Our target is a bacterial glutaredoxin, and our binder is a nanobody. The site spans a helix with several acidic side chains and the exposed strand beside it.

Here is the target: MSTDATPQPIAVTLVHSPACHFCDDAEEALHELSAEYAIDVSVVYIDSPLGRTLVAVHRPAMNPLVLVDGAFFSSGRLPRKKLIKLLESRGARLATAGR

And here is the starting nanobody: QVQLVETGGGLVQPGGSLRLSCTASGFDEVFPPMNWVRQAPGKGLEWLSRIGFSGKYTKYADSVKGRFTISRDNAKNTLYLQMNSLQPDDTAVYFCARLYPFGPGAELLASSWGQGTQVTVSS

Co-folded model of the target and the binder:
Amino acid sequence: MSTDATPQPIAVTLVHSPACHFCDDAEEALHELSAEYAIDVSVVYIDSPLGRTLVAVHRPAMNPLVLVDGAFFSSGRLPRKKLIKLLESRGARLATAGR
Amino acid sequence: QVQLVETGGGLVQPGGSLRLSCTASGFDEVFPPMNWVRQAPGKGLEWLSRIGFSGKYTKYADSVKGRFTISRDNAKNTLYLQMNSLQPDDTAVYFCARLYPFGPGAELLASSWGQGTQVTVSS
């Protein structure tokens, strides 16, 4: 029955800027996807020490910066379709309750 | 390491209200979505509500929708659950948690759990 004891969700990091519509859109998308996929979302303020480090390392052209498992995934408008394909390819879909 | 501490539980009469708090430490630079979950005596865990980073995106289990309100104050690293119209069936230990599967019927897996706070609704 059980797969094993420590399922590993896919880590998704959103580096959030104030007054940023694409950041709000990305947050909404990640909220919705968390109901269907095993993802562990972290949000980091862009002006925090960690946020500044992530921007210095990844050098995104636009906000927000999104990382998947610590690797650059996107900057600017979150490409939802591309993200879903990545999650599917890693088998991250959650079992549907009540089926 | 992240630590979560729930407070605000207690004994209330049916129809009463309580406000629970959950204070996080170790999250200073990271603000994940957060959840409330409860465990009634002799029962399994029941997911109640989830809130996103900004507080703008929330979800509730049908059993509490309309009566409970989740909110957060990121400046204080604190999560809240306002509980109104409490009934004896709400008696449980309440936990805040960082979860990634959520919603009714989902298996609940947490990266961290709080210690819990007891809520007892009894006349």

Numbering runs sequentially along each chain, with no antibody scheme. Every structure and outcome we will discuss is computed, and none is measured. Each mutant is built on the best design so far, the incumbent, and compared with it.

We begin in CDR2, where R to S at position 50 is expected to weaken binding sharply. The arginine lies against the target's H31 and hydrogen bonds to its S34. Serine is probably too short to reach them, and no reliable complex emerges.

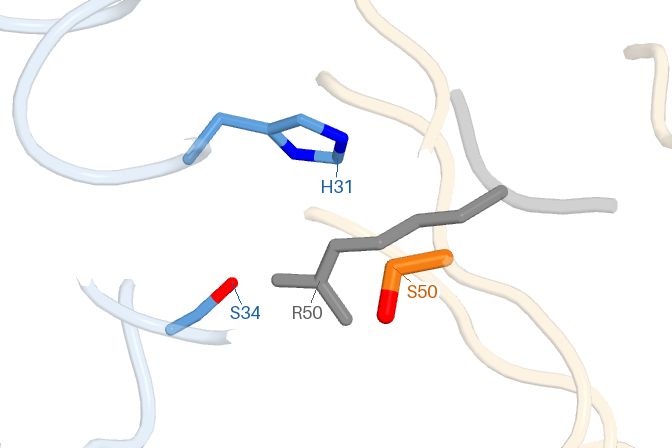
R to S at position 50, with the old side chain gray, the new one orange, and target H31 and S34 blue. Throughout, dashed lines are the polar contacts of just the one model drawn; a bond that most other predictions lack is treated as absent in the text.

Our model estimates that F to Y at position 53, together with F to A at position 102, greatly diminishes binding. In CDR2, F53 nestles among the target's H16, E27, V43 and Y45, while F102 in CDR3 covers target S34 and A35. The mutant has no dependable pose, and either the added hydroxyl or the missing ring could be responsible.

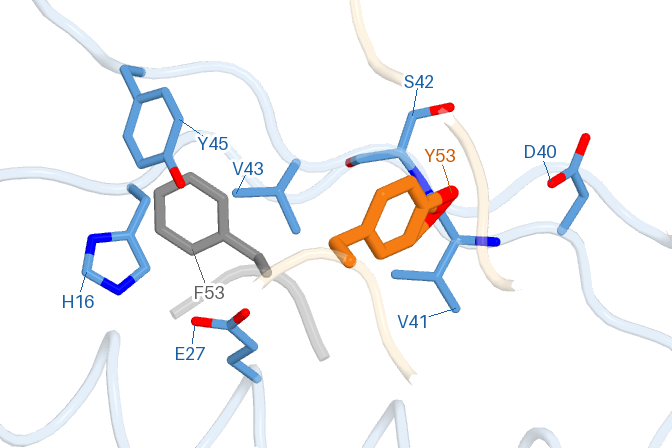
F to Y at position 53, with target H16, E27, V43 and Y45.

With F to D at position 31, in CDR1, much predicted affinity is lost. The phenylalanine pairs its backbone with target V43 and rests against target Y45. A small, charged aspartate likely suits that aromatic surface poorly, and the binder's placement becomes uncertain.

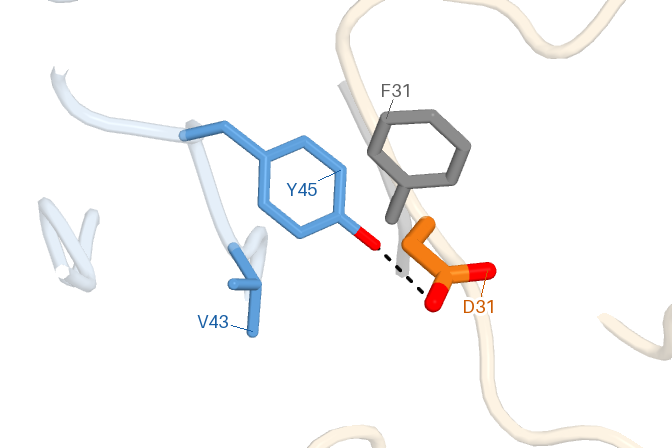
F to D at position 31, beside target V43 and Y45.

Now S to K at position 54, in CDR2: predicted binding is far down against the incumbent. Serine hydrogen bonds to target E27 through both backbone and side chain. Lysine offers a complementary charge, yet gives no convincing complex, which suggests that close fit matters more here.

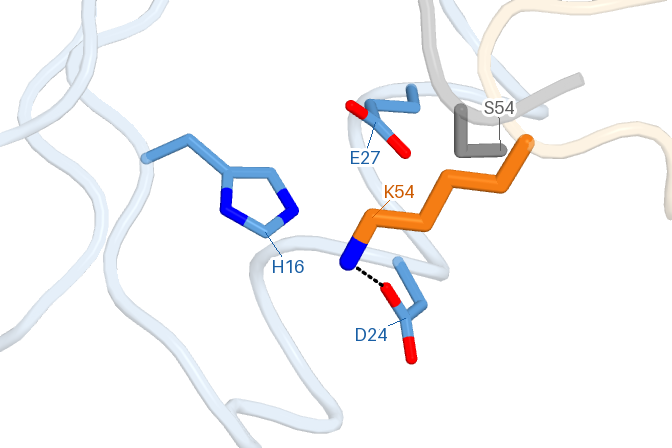
S to K at position 54, near target H16, D24 and E27.

For R to H at position 98, in CDR3, the computed result is a large loss. Arginine forms a salt bridge with the target's D40 and hydrogen bonds to its S42 and the backbone of its V41. Histidine, shorter and mostly uncharged, probably cannot do all this, and the pose is left in doubt.

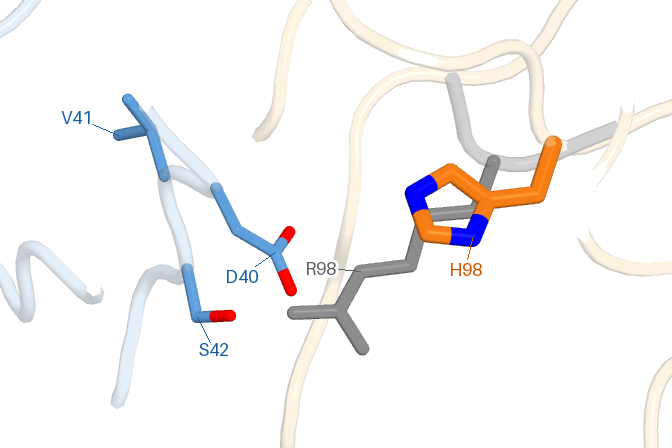
R to H at position 98, with target D40, V41 and S42.

Combining F to P at position 31 with K to H at position 59 is expected to weaken binding severely. Proline lacks an amide hydrogen, so it could disrupt the backbone pairing with target V43, whereas K59 in CDR2 only grazes target H31. Proline is the likelier cause, but with paired edits and no trustworthy pose, we cannot be sure.

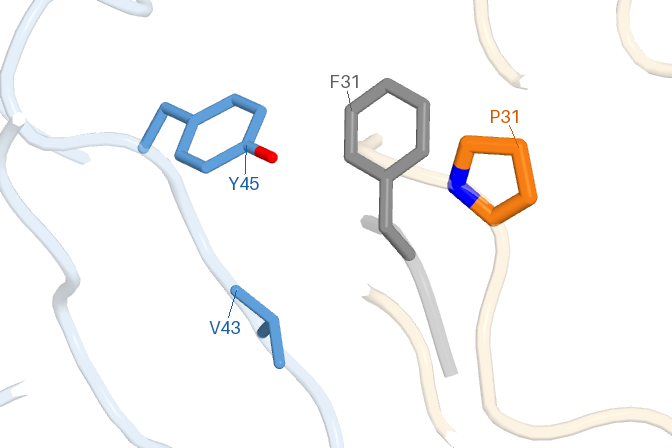
F to P at position 31, beside target V43 and Y45.

Our model estimates that P to N at position 101, in CDR3, boosts binding, making this mutant the incumbent. Both residues lean on target L94, and the binder's E29 actually loses its hold on target L50. The contacts do not explain the gain, though removing proline may let the loop settle more comfortably.

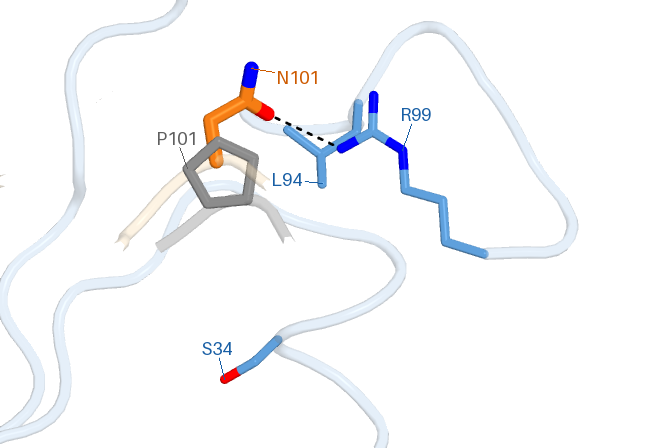
P to N at position 101, with target S34, L94 and R99.

With P to L at position 33, in CDR1, predicted affinity is neither gained nor lost. Leucine still touches target V41 and adds a backbone hydrogen bond to it, and the binder's E29 regains its bond to target L50. But the binder's R98 loses its own bond to V41, perhaps offsetting this. We keep the proline.

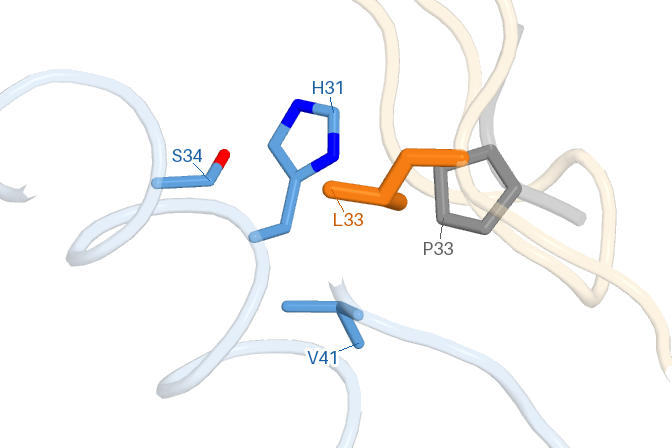
P to L at position 33, near target H31, S34 and V41.

Next, Y to Q at position 57, in CDR2: modelled binding is steeply down. Tyrosine lies across E27, E28 and H31 on the target helix. The polar, flexible glutamine finds no lasting contact, and the neighbouring K56 loses its salt bridge to target D24.

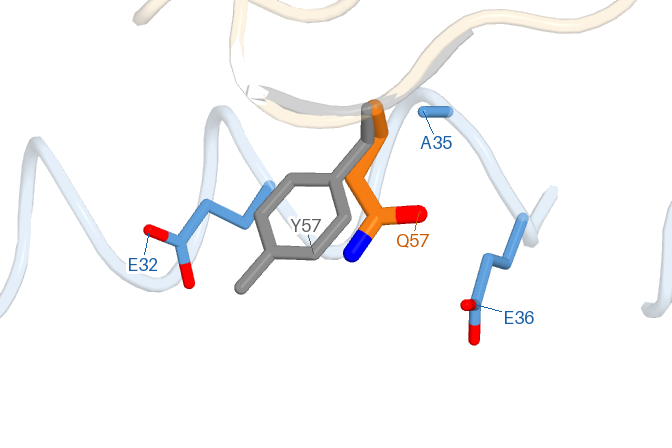
Y to Q at position 57, with the old binder laid onto the new pose near target E32, A35 and E36.

When we examine V to E at position 30, in CDR1, the prediction is parity, so the incumbent stays. Glutamate keeps valine's contacts with target V43 and Y45 and adds a backbone hydrogen bond to V43. An extra bond, then, need not make a better design.

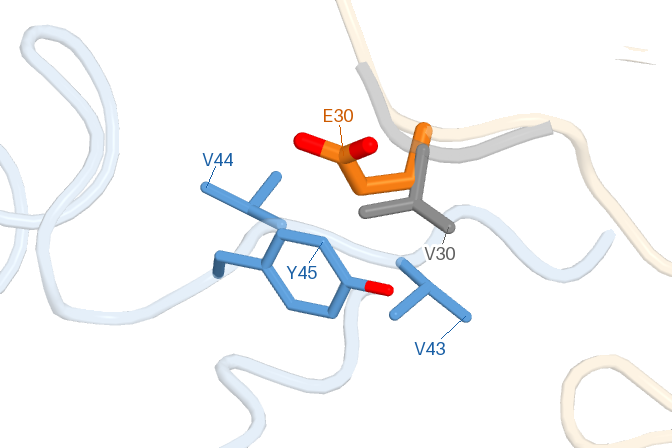
V to E at position 30, with target V43, V44 and Y45.

Y to V at position 57 is expected to leave binding about as it is, and tyrosine stays. Valine still presses against target E27 and H31, while the binder's E29 and S111 gain hydrogen bonds to target L50 and D40, respectively. Set beside glutamine, this suggests that the position needs nonpolar packing but can do without a ring.

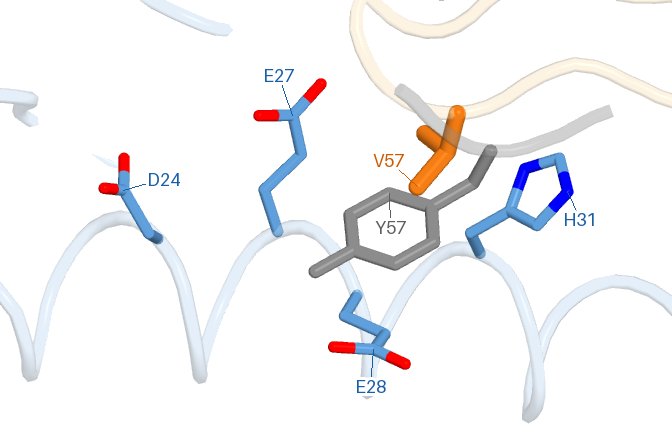
Y to V at position 57, against target D24, E27, E28 and H31.

Our model estimates that F to S at position 53, with T to K at position 58, cuts binding drastically, leaving no credible pose. Serine cannot fill the ring's space between the target's helix and strand, while the binder's T58 only brushes target H31. That points toward position 53 without isolating it.

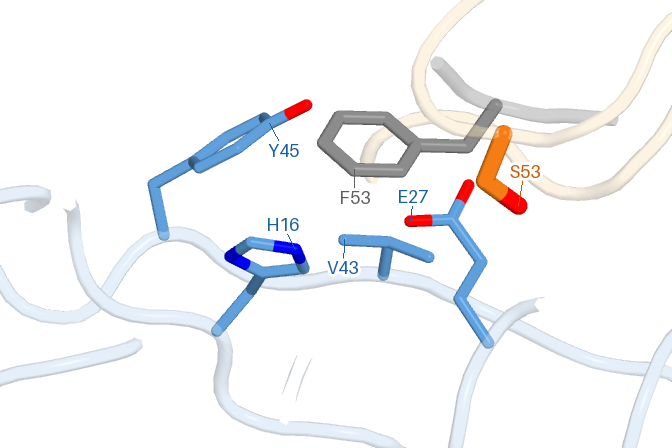
F to S at position 53, among target H16, E27, V43 and Y45.

As a result of E to D at position 29, in CDR1, predicted affinity is gained, and we carry the edit forward. The incumbent's glutamate merely skims target V43 and V44. Aspartate settles against target S48, and the binder's S111 gains a hydrogen bond to target D40. The charge is unchanged, so the shorter side chain may simply fit better.

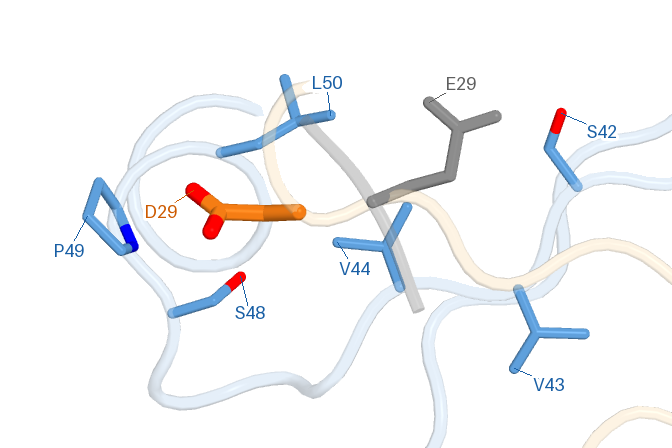
E to D at position 29, with target V43, V44, S48 and L50.

Take D to N at position 29 with F to V at position 53: computed binding is far below the incumbent's. One edit neutralizes the residue beside target S48, and the other removes the ring lying against target H16 and Y45. The binder cannot be placed reliably, and we cannot divide the loss between them.

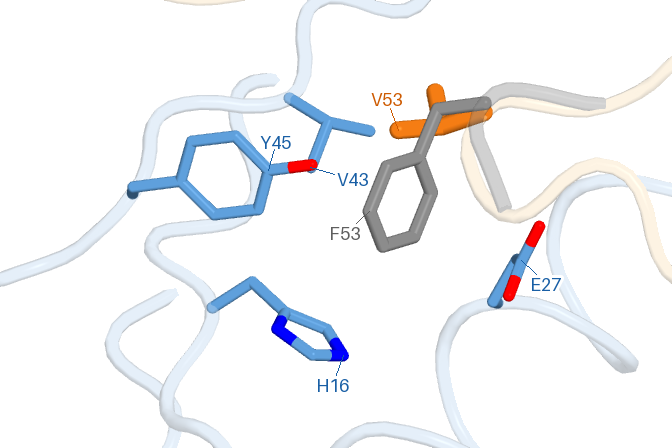
F to V at position 53, laid onto the earlier design's pose among target H16, E27, V43 and Y45.

For F to S at position 53 with F to N at position 102, the predicted result is a heavy loss, with no clear binding mode. Both rings give way to small polar groups, presumably sacrificing packing around the target's Y45 and, separately, its S34 and A35.

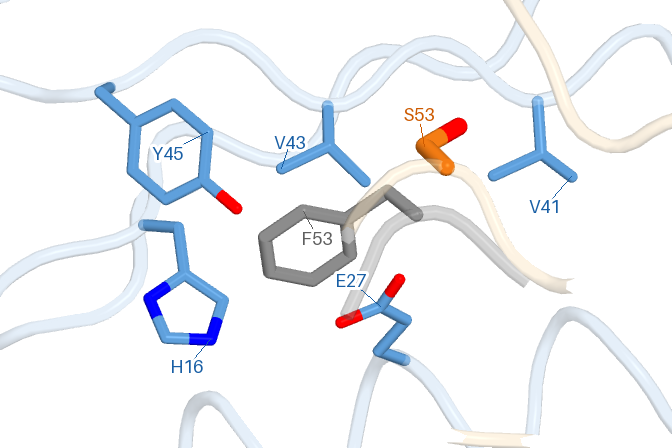
F to S at position 53, with target H16, E27, V41, V43 and Y45.

S to D at position 54 is expected to weaken binding greatly. It trades a hydroxyl bonded to target E27 for a negative charge that E27 and nearby D24 would likely repel. Neither aspartate nor lysine yields a dependable complex, so this spot seems to prefer a small, neutral residue.

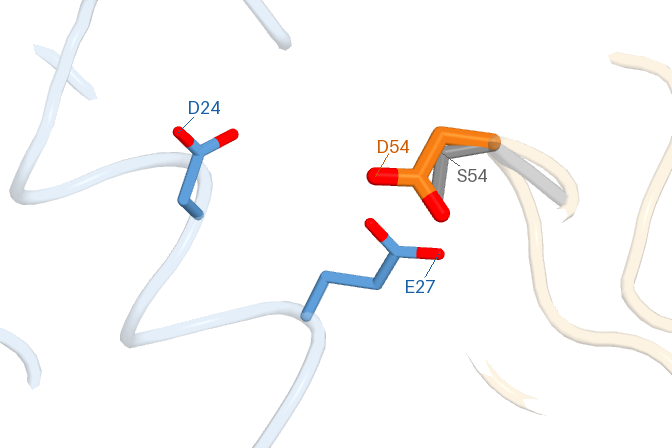
S to D at position 54, laid onto the earlier design's pose beside target D24 and E27.

Our model estimates that F to I at position 31, with N to G at position 101, improves binding, and both edits join the incumbent. Isoleucine preserves the backbone bond to target V43 and the packing against target Y45, while glycine hardly reaches target L94. Elsewhere, the binder's R50 gains contact with target H31, and its Y57 now touches and hydrogen bonds to target D24. The binder may sit better on the helix, but neither edit can take the credit alone.

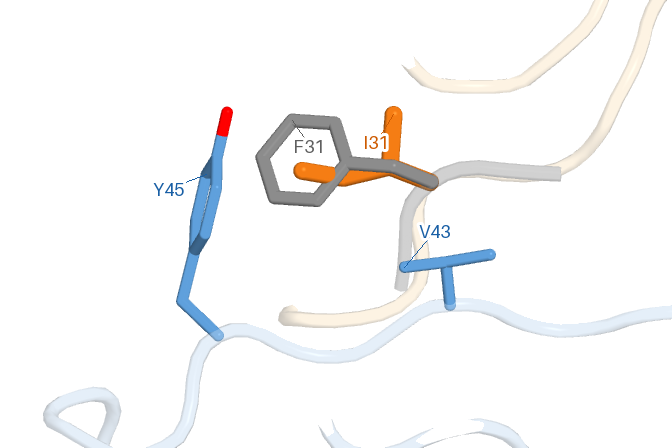
F to I at position 31, beside target V43 and Y45.

With G to N at position 52, in CDR2, a great deal of predicted affinity is lost. Glycine scarcely meets target E27 and H31. Asparagine hydrogen bonds to E27, but the pose shifts. Despite new contacts along the strand, the binder's V30, P33 and R50 lose their packing against target S42, V41 and H31, respectively. There may be too little room for a side chain.

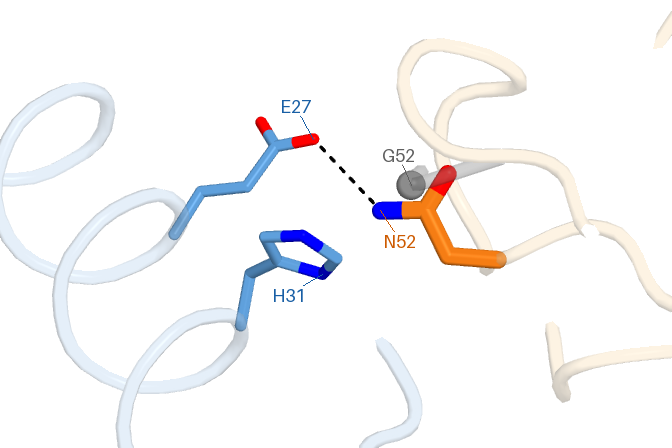
G to N at position 52, near target E27 and H31.

Now R to W at position 50: modelled binding is far down, and the pose is unresolved. Tryptophan has bulk, but probably cannot reproduce arginine's reach past target H31 to S34. Serine also fares badly, suggesting a need for length and flexibility with a polar tip.

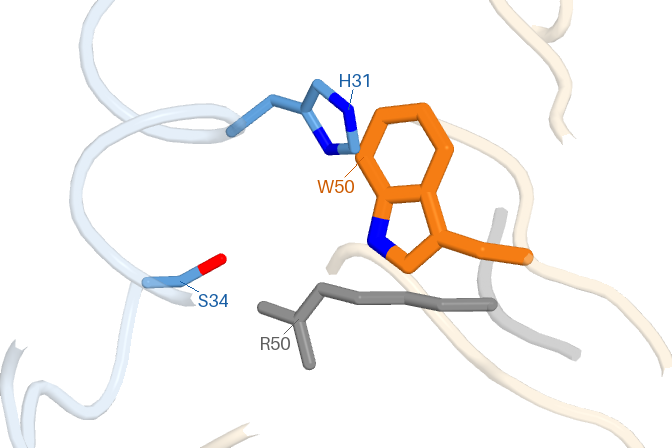
R to W at position 50, with target H31 and S34.

The best design therefore carries E to D at position 29, F to I at position 31, and P to G at position 101, by way of asparagine. It is predicted to bind far better than the start, with a confidently modelled interface.

Here is its sequence: QVQLVETGGGLVQPGGSLRLSCTASGFDDVIPPMNWVRQAPGKGLEWLSRIGFSGKYTKYADSVKGRFTISRDNAKNTLYLQMNSLQPDDTAVYFCARLYGFGPGAELLASSWGQGTQVTVSS

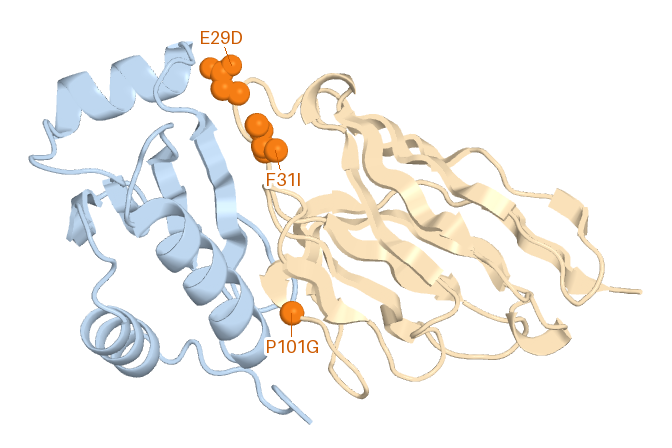
The final complex, with the target pale blue, the binder pale orange, and side chains that differ from the start as orange spheres.

So what does this target want? Along its strand, the predictions favor a hydrophobic residue at binder position 31, pairing with V43 and packing against Y45, and an arginine at binder position 98 to engage D40, V41 and S42. Along its helix, they favor a binder with arginine at 50, glycine at 52, serine at 54, and a packing side chain such as tyrosine or valine at 57. They also favor keeping the binder's phenylalanines at 53 and 102, although those are only ever changed alongside other edits.

Toward the edges, the predictions prefer aspartate to glutamate at binder position 29 and accept asparagine or glycine in place of proline at 101, while 30 and 33 allow some variation. They argue against swapping the central packing residues for small polar ones, crowding the CDR2 turn, or putting either charge at position 54, next to the target's E27.